# Fitting an antibody to the helices of a NepR domain protein

The surface this antibody covered was mostly helical. A histidine and a small alanine lay along one helix, a glycine and a proline marked the loop after it, and the next helix offered glutamates and an arginine. The target was an anti-sigma factor NepR domain-containing protein from Hyphomicrobiales, and the binder was an antibody Fv.

Target: MNADEFEAEISYLLNQMEHQPEDRYELYLQLQERIHEMQAYGMPIPEDLQRFVRDLEREFTQGAELGEEGEGDGGGDGGG

Starting design: VH: QITLKESGPTLVKPTQTLTLTCTVSGFSMTRYLVHWIRQPPGKALEWLGVIYTKGIIAYNAAFMSRLTITKDNSKNQVVLTMNNMDPVDTATYYCARSYQVELDLDYWGQGTLVTVSS VL: DIQMTQSPSSLSASVGDRVTITCKASQDISSNLAWYQQKPGKAPKLLIYDADDRHTGVPDRFSGSGYGTDFTFTISSLQPEDIATYFCQQTYTGHLTFGQGTKLEIK

Predicted structure:
């Protein structure tokens, strides 16, 4: 896949993320896979895309941690 | 705690195949990548390769004809196989992790010295 | 592939000195550079990522700067425990490459 084809697929996914927010995590995983293909091919990731995906990666990683930390529905361990 | 640990033989003979296993704990290999790196005694670090979450693999071109990297998420293991070992392949072998897109290596295993000699 | 060249290859300094190490990339890598500390017999430890961001738990005396091809790593006041070899690494492409290292010793 060449750079133009990656750019087109990335643009499509970014548009879908904006249009279909309930599918945000699944679309993020597809975006991540395209970026992995670029990285494996030795292609650089544009700075603005890299920053955007870094923020998403931290959002979904921190979201899992936040669910453990204080958003727990059980409340049983939060009796502090 | 985040840990990575390399295991396998410490002595191999020339022409033999090296198999090393990286066992990880404290993080999921569905969220982080595990890379293989080596360091010949007194020399610079050499990146060997990475297996991505969906199984795409990147290898250092200098080694790609001799390398295979596989993983088993259920066992928390990443396996490096390197064929046709030579004395110049004597090195400490490390596994290390990165985020999926940010490729700085934030946690490393302790390393295992592999000596290749007759 | 992107070559990373460090200088100097070795350096002697006194406790309290300001220490500066440079790293040069063979092409523009933007800010995609990390610095590592490696003590004898140990694995490398990440100090700086994205050229100037300190990794969690890294003391304030360690800093990085640069953009493009020329990068600098600084220890503002050298401590005895900072004796190590320091490496830069580009993360601009997925084919990671490292500098040759700078060995830091106490006078």
């Amino acid at each position: 896949m060449n750079a133009d084809e990656f750019e087109a697929e990335i643009s499509y996914l970014l548009n879908q993320m904006e249009h279909q927010p309930e599918d945000r995590y699944e679309l993020y995983l597809q975006l991540q896979e395209r970026i992995h293909e670029m990285q494996a091919y030795g292609m650089p990731i544009p700075e603005d895309l890299q920053r955007f995906v870094r923020d998403l990666e931290r959002e979904f990683t921190q979201g899992a941690e936040l669910g453990e930390e204080g958003e727990g529905d059980g409340g049983g361990d939060g009796g502090g | 705690q985040i840990t990575l640990k390399e295991s396998g033989p410490t002595l191999v003979k020339p022409t033999q195949t090296l198999t090393l296993t990286c066992t990880v704990s404290g993080f999921s290999m569905t969220r982080y990548l595990v890379h293989w790196i080596r360091q010949p005694p007194g020399k610079a670090l050499e990146w060997l390769g990475v297996i991505y979450t969906k199984g795409i693999i990147a290898y250092n071109a200098a080694f790609m004809s001799r390398l295979t990297i596989t993983k088993d998420n259920s066992k928390n293991q990443v396996v490096l196989t390197m064929n046709n070992m030579d004395p110049v392949d004597t090195a400490t072998y490390y596994c290390a992790r990165s985020y999926q897109v940010e490729l700085d290596l934030d946690y490393w295993g302790q390393g295992t010295l592999v000596t290749v000699s007759s | 592939d992107i070559q990373m060249t460090q200088s100097p290859s070795s350096l002697s300094a006194s406790v309290g000195d300001r220490v500066t190490i440079t790293c040069k990339a063979s092409q523009d890598i933007s800010s995609n550079l990390a610095w590592y500390q490696q003590k004898p017999g140990k694995a490398p430890k990440l100090l700086i990522y994205d050229a100037d961001d300190r990794h969690t738990g890294v003391p304030d005396r360690f800093s990085g700067s640069g953009y493009g091809t020329d990068f600098t790593f600084t220890i503002s006041s050298l401590q005895p425990e900072d004796i190590a070899t320091y490496f830069c690494q580009q993360t601009y492409t997925g084919h990671l490459t490292f500098g040759q290292g700078t060995k830091l010793e106490i006078k």

All structures and binding outcomes here were computed predictions, not measurements.

Binder residues carry HC or LC, for heavy or light chain, and unprefixed residues are the target's. Numbering runs sequentially along each chain, not by an antibody scheme. Initially, CDR-H2 covered the stretch from E33 to A40, CDR-H3 reached across both helices, and the LC met the loop and the second helix. A script chose the swaps, and each variant was compared with the working design, the best so far.

## Variant 1: HC Y99->R + HC V101->L + LC S30->T

HC Y99 rested against E57, and LC S30 grazed E47. HC V101 sat on I35 and V53, its backbone hydrogen-bonded to Q39. With these swaps on the binder, predicted binding went down.

LC T30 gained a hydrogen bond to E47, but HC R99 found no lasting partner and HC L101 lost the bond to Q39. Those CDR-H3 losses may have outweighed the gain. The starting sequence remained the working design.

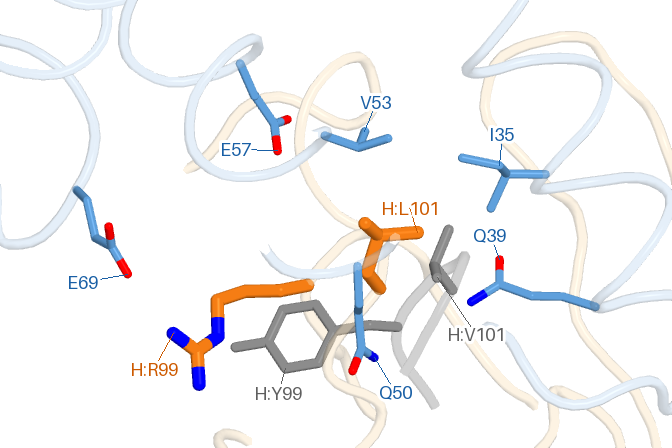
HC V101->L and HC Y99->R near I35, Q39, V53 and E57, with old side chains gray, new ones orange and target residues blue. Only one of the repeated predictions is pictured each time, with dashes for its possible hydrogen bonds; a bond that most other predictions lack is treated as absent in the text.

## Variant 2: HC Y52->T + HC L103->R

HC Y52, in CDR-H2, lay across H36, Q39 and A40, while HC L103 brushed Q39. This variant was expected to bind far more weakly than the working design.

No reliable pose emerged, so there were no new contacts to read. Removing a broad ring or introducing a long, charged side chain could each have disturbed the fit.

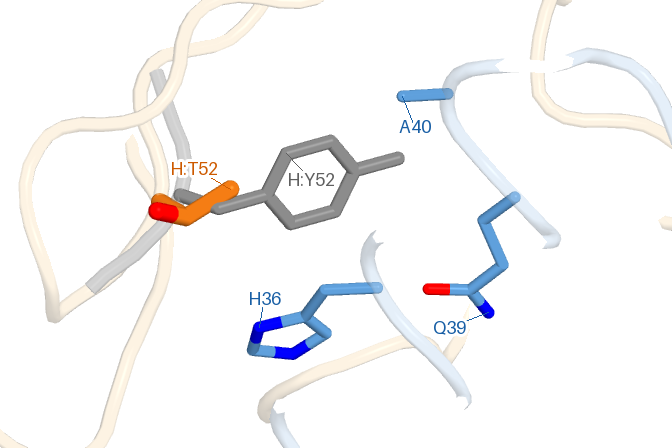
HC Y52->T beside H36, Q39 and A40, with the variant laid onto the earlier pose.

## Variant 3: HC Y52->T + LC D50->E

The same tyrosine over H36, Q39 and A40 changed along with LC D50, the CDR-L2 salt-bridge partner of R54. Relative to the working design, the pair was predicted to bind far worse.

LC E50 kept the salt bridge, but HC T52 reached only H36, and HC Q100 lost hydrogen bonds as the pose moved. The missing ring seemed the likelier cause, though it was never removed alone.

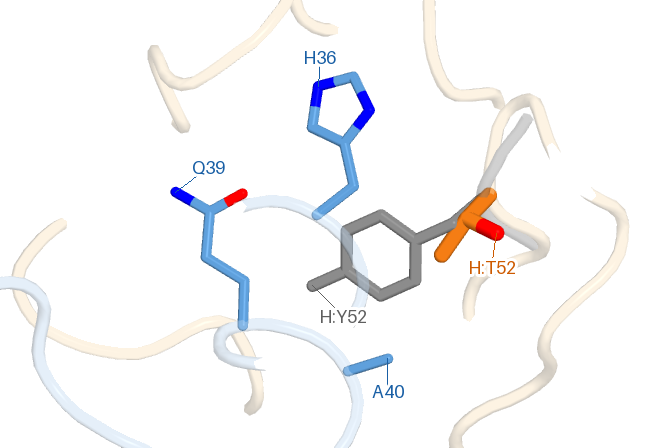
HC Y52->T with H36, Q39 and A40.

## Variant 4: HC Y32->I + HC Y99->F + LC S30->N

HC Y99 leaned on E57, while HC Y32 and LC S30 only skimmed T61 and E47, respectively. Modeling suggested that the binder retained its affinity.

HC F99 still met E57, so the hydroxyl looked dispensable. HC I32 had no stable contact, and LC N30 stayed marginal. As with any tie, the swaps were not kept.

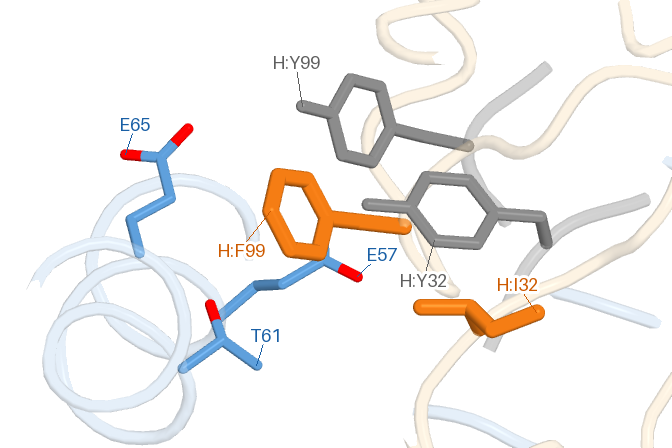
HC Y99->F and HC Y32->I near E57, T61 and E65.

## Variant 5: HC T30->R + HC K54->S + HC G55->D

HC K54 lay against E33 and formed a salt bridge with it, whereas HC T30 and HC G55 had no regular partners. These swaps sent predicted binding down.

HC S54 hydrogen-bonded to H36 instead, and the other new residues stayed unengaged. A short serine was probably a poor substitute for the reach and charge of lysine.

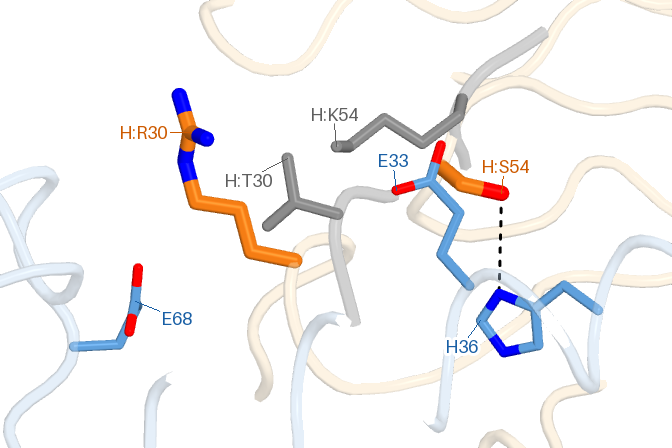
HC K54->S and HC T30->R with E33, H36 and E68.

## Variant 6: HC G55->D + HC I57->T + LC T91->Y

Of these residues, only HC I57 touched the target, lightly, at A40. The variant was expected to bind on par with the working design.

The new side chains remained just as peripheral. The pose shifted, bringing HC V101 onto Q50 while separating HC Y99 from E57 and HC E102 from R58, changes that may have offset each other.

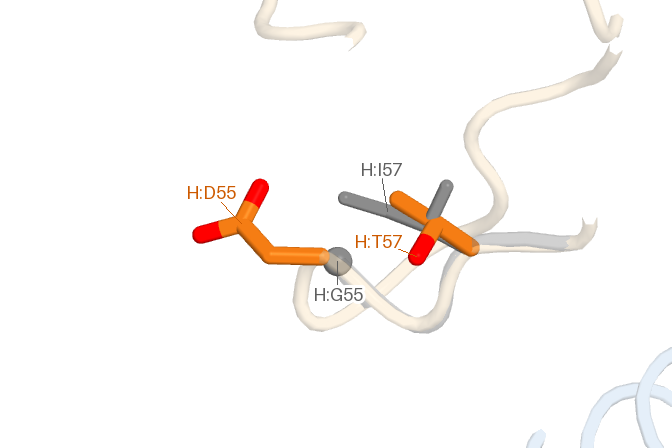
HC I57->T and HC G55->D, with the old binder laid onto the new pose.

## Variant 7: HC K54->S + HC Q100->M + LC T91->Q

HC K54 paired with E33, and LC T91 had no steady partner. HC Q100 lay among Q32, H36 and E57, hydrogen-bonding to H36 through its side chain. Compared with the working design, modeled binding was worse.

HC M100 preserved the packing and backbone bonds, but methionine lacks the amide that had bonded to H36. HC S54 touched E33 without a salt bridge, and LC Q91 grazed Q50. Either polar loss could have mattered.

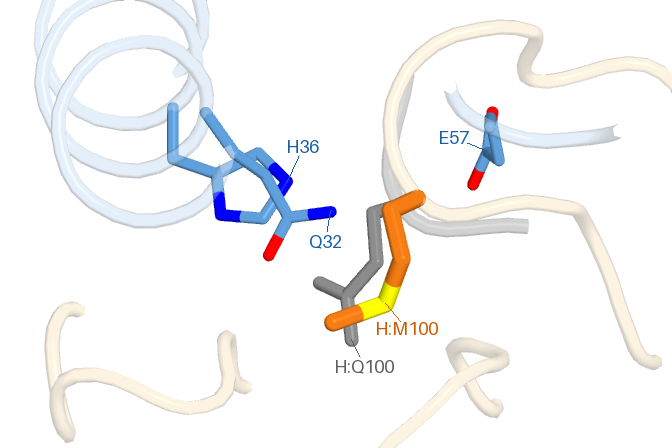
HC Q100->M among Q32, H36 and E57.

## Variant 8: HC Y32->T + LC Y92->F + LC T93->I

In CDR-L3, LC Y92 covered P44 and LC T93 covered G42. HC Y32 skimmed T61. Modeling suggested that affinity held steady.

LC F92 stayed on P44, LC I93 spanned G42 and P44, and HC T32 lost touch. The target's loop apparently accepted nonpolar neighbors. HC Q100 shed the same contacts as in variant 3, suggesting that they alone did not explain that earlier drop.

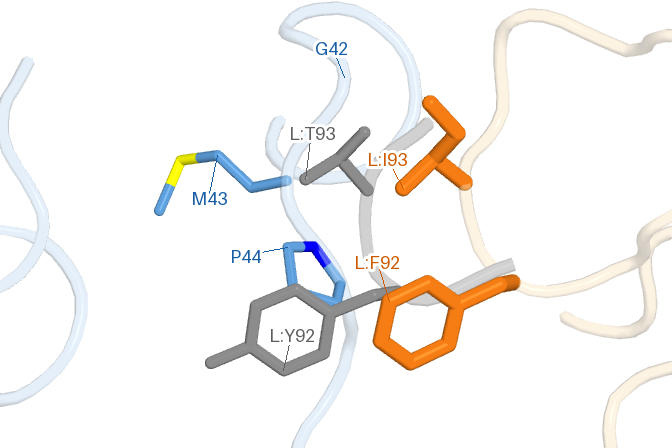
LC T93->I and LC Y92->F beside G42, M43 and P44.

## Variant 9: HC R31->I + HC Q100->G + HC V101->I

HC R31 brushed E57, F60, T61 and A64. HC Q100 lay against Q32, H36 and E57, and HC V101 against I35 and V53. With these swaps, predicted binding went up, and this became the working design.

HC I101 added packing against Q50 and a backbone bond to E57. HC G100 kept only its backbone bond to H36, and HC I31 disengaged. Nearby, HC L103 settled onto Q39 and HC Y52 bonded to the A40 backbone. Glycine may have let the loop seat the larger isoleucine, but no swap could be credited alone.

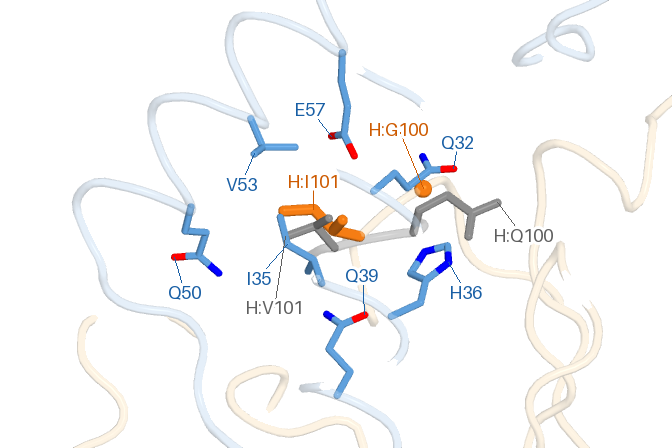
HC V101->I and HC Q100->G with I35, H36, Q39, Q50, V53 and E57.

## Variant 10: HC I101->L + LC S30->Y

HC I101 nestled among I35, Q50 and V53, with backbone bonds to Q39 and E57. LC S30 grazed E47. The variant was expected to show far weaker binding than the new working design.

HC L101 kept its packing partners but lost the bond to E57, and packing by HC E102 and HC L103 fell away. LC Y30 made no lasting contact. As in variant 1, leucine came with a lost backbone bond, perhaps because its different branching moved the loop.

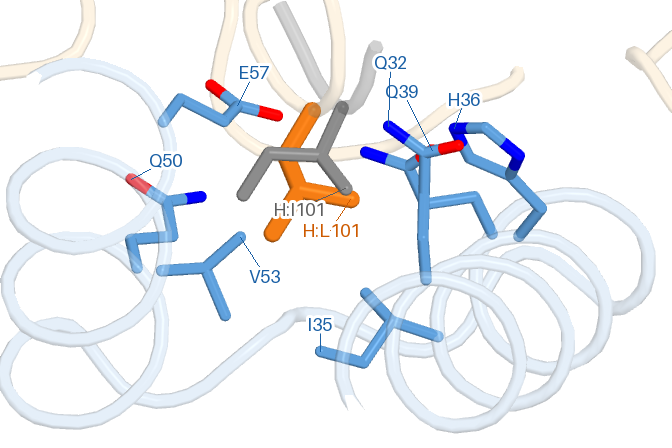
HC I101->L among I35, Q39, Q50, V53 and E57.

## Variant 11: HC M29->L + HC Y99->D + LC D53->I

HC Y99 rested on E57, while neither HC M29 nor LC D53 engaged the target. Relative to the working design, this set was predicted to bind far worse.

HC D99 put a negative charge beside E57, and the other new residues stayed out of contact. Hydrogen bonds from HC I101 to E57 and LC N32 to Q50 disappeared. Repulsion between the carboxylates was a plausible cause.

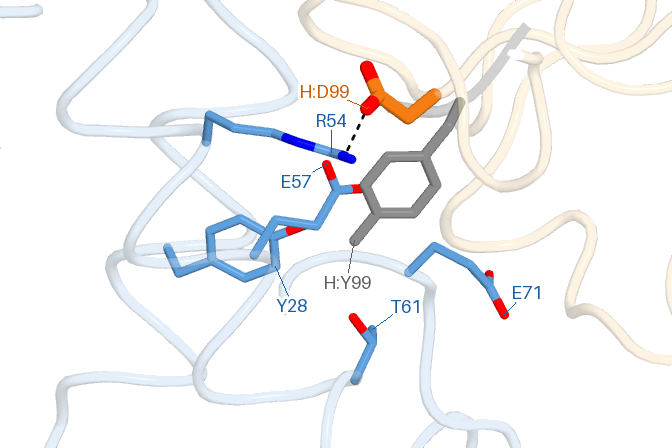
HC Y99->D near R54, E57 and T61.

## Variant 12: HC L33->N + HC Y99->F

HC L33, in CDR-H1, just reached H36, and HC Y99 lay on E57. Modeling suggested that the binder gained affinity, and both swaps joined the working design.

HC F99 covered T61 as well as E57, while HC N33 remained marginal. HC I56 picked up H36, though HC Y52 lost its Q39 contact and its bond to A40. Phenylalanine had been part of a tie in variant 4, so the gain may have depended on HC N33 or the remodeled CDR-H3.

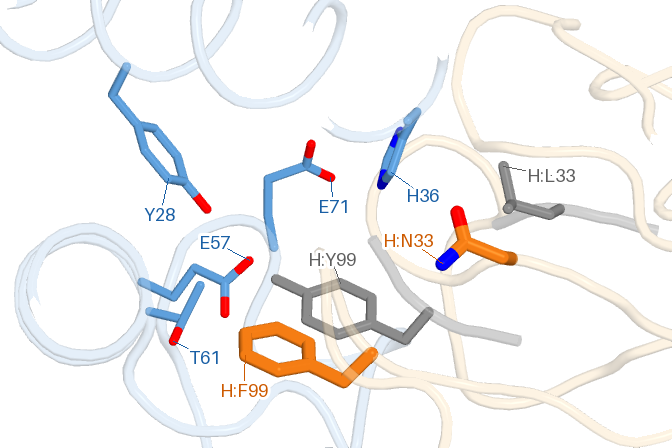
HC Y99->F and HC L33->N with H36, E57 and T61.

## Variant 13: HC Y52->S + HC K54->T + HC I101->N

HC Y52 covered H36 and A40, HC K54 met E33, and HC I101 sat among I35, Q50 and V53. With these swaps on the binder, computed binding went down.

Each new side chain hydrogen-bonded to H36, yet HC S52 no longer reached A40, HC N101 left Q50, and LC Y67 lost its bond to E47. The added polar contacts apparently did not repay those losses.

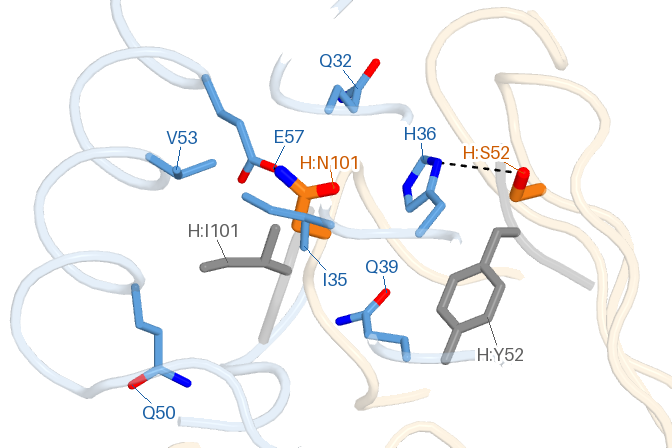
HC I101->N and HC Y52->S near I35, H36, Q50, V53 and E57.

## Variant 14: HC G26->F + HC F27->M + HC Y52->H

HC G26 and HC F27, in CDR-H1, had no stable contacts, and HC Y52 lay over H36 and A40. The variant was expected to match the working design in binding.

HC H52 held H36 but not A40, HC F26 brushed E71 and G72, and HC M27 stayed clear. Since threonine and serine had also kept only H36, the flat ring itself may have been what counted.

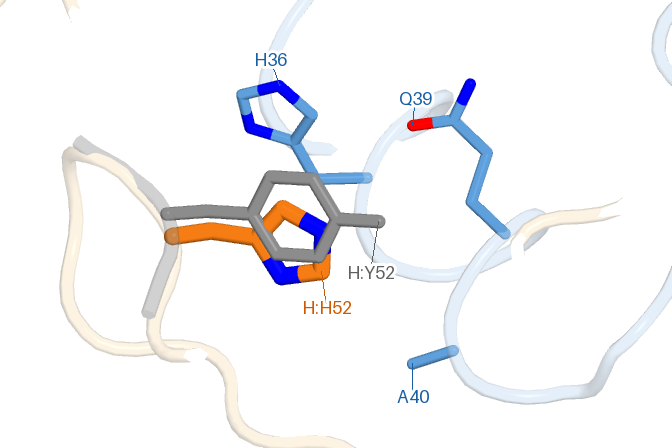
HC Y52->H beside H36, Q39 and A40.

## Variant 15: HC G100->Y + LC D50->Q

HC G100 bonded to H36 through its backbone, and LC D50 formed a salt bridge with R54. Against the working design, the pair was predicted to bind worse.

HC Y100 kept that bond and pressed on Q32 and E57, while HC F99 came off E57 and T61. Neutral LC Q50 scarcely reached R54. Crowding in CDR-H3, the lost salt bridge or both could have been responsible.

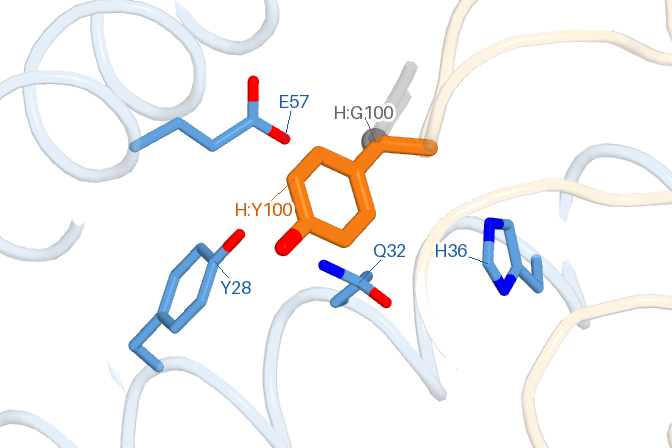
HC G100->Y with Y28, Q32, H36 and E57.

## Variant 16: HC N33->H + LC T93->Q

HC N33 lightly touched H36, and LC T93 sat against G42 and P44. Modeling suggested that the binder suffered a large loss of affinity.

HC H33 gained a hydrogen bond to H36, but LC Q93 only skimmed the loop. HC Y52 left A40, HC K54 left E33 and HC F99 left T61. Either larger side chain might have nudged the binder out of its close fit.

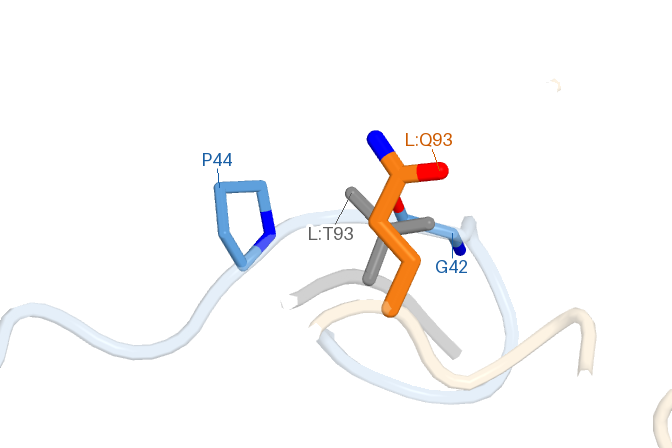
LC T93->Q beside G42 and P44.

## Variant 17: HC I101->S + LC Y92->L

HC I101 filled the space by I35, Q50 and V53, and LC Y92 rested on P44. These swaps left predicted binding flat.

LC L92 still covered P44. HC S101 gave up the packing, but kept the backbone bonds to Q39 and E57 and added side-chain bonds to Q50 and E57. These may have compensated, so a hydrophobic residue did not seem essential here.

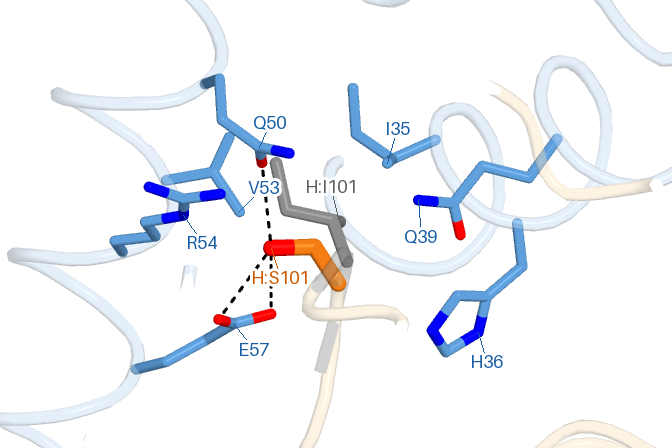
HC I101->S among I35, Q39, Q50, V53 and E57.

## Variant 18: HC I57->M + LC H95->R

HC I57 grazed A40, while LC H95 bonded to the A40 backbone and lay against G42. Relative to the working design, the variant was predicted to bind about the same.

HC M57 stayed peripheral, and LC R95 kept the hydrogen bond without the G42 contact. Another donor was apparently enough.

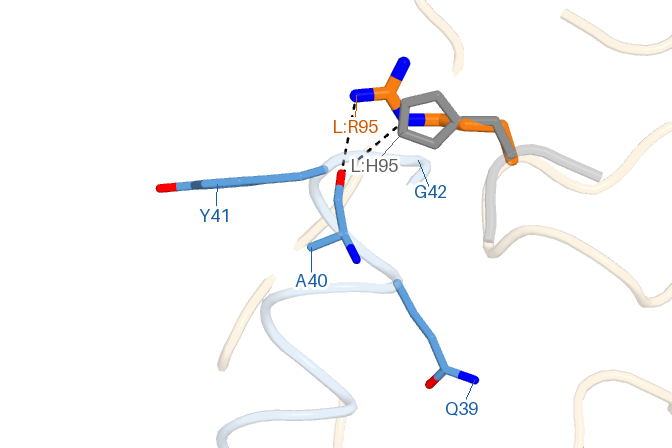
LC H95->R near Q39, A40, Y41 and G42.

## The final design

The best design was variant 12, carrying HC R31->I + HC L33->N + HC Y99->F + HC Q100->G + HC V101->I and an unchanged LC. It was predicted to bind far better than the start, with a confidently modeled interface.

Final design: VH: QITLKESGPTLVKPTQTLTLTCTVSGFSMTIYNVHWIRQPPGKALEWLGVIYTKGIIAYNAAFMSRLTITKDNSKNQVVLTMNNMDPVDTATYYCARSFGIELDLDYWGQGTLVTVSS VL: DIQMTQSPSSLSASVGDRVTITCKASQDISSNLAWYQQKPGKAPKLLIYDADDRHTGVPDRFSGSGYGTDFTFTISSLQPEDIATYFCQQTYTGHLTFGQGTKLEIK

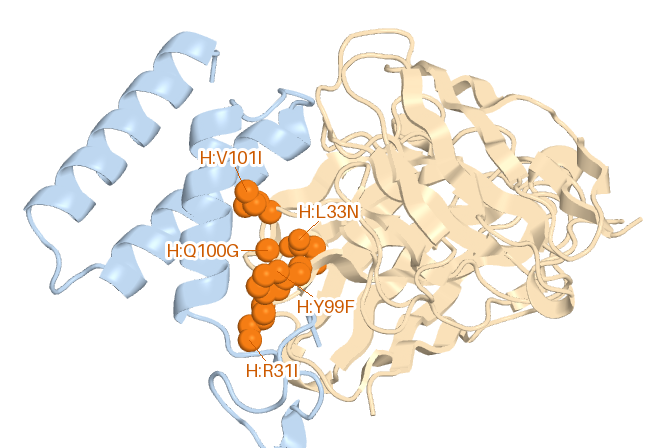
The final complex, with the target pale blue, the binder pale orange and side chains that differ from the start as orange spheres.

## What this target wants from a binder

Swaps always came in groups, so these preferences are inferences. In CDR-H3, the predictions favored an uncharged ring at HC 99 against E57 and T61, glycine at HC 100, and isoleucine at HC 101 among I35, Q50 and V53. The loop's backbone bonds to H36, Q39 and E57 seemed worth preserving, and a variant that kept them with serine at HC 101 held level.

Around that center, they favored an aromatic ring at HC 52 over H36, lysine at HC 54 by E33, asparagine at HC 33, and aspartate at LC 50, which joined HC E102 in pairing with R54. Near the target's loop, they accepted a ring or leucine at LC 92, a beta-branched residue at LC 93 and a hydrogen-bond donor at LC 95.

The predictions disfavored variants with either charge at HC 99, methionine or tyrosine at HC 100, leucine or asparagine at HC 101, serine or threonine at HC 52 or HC 54, or HC H33 together with LC Q93. A new hydrogen bond to H36 was no sign of progress by itself, since it repeatedly appeared in variants whose predicted binding fell.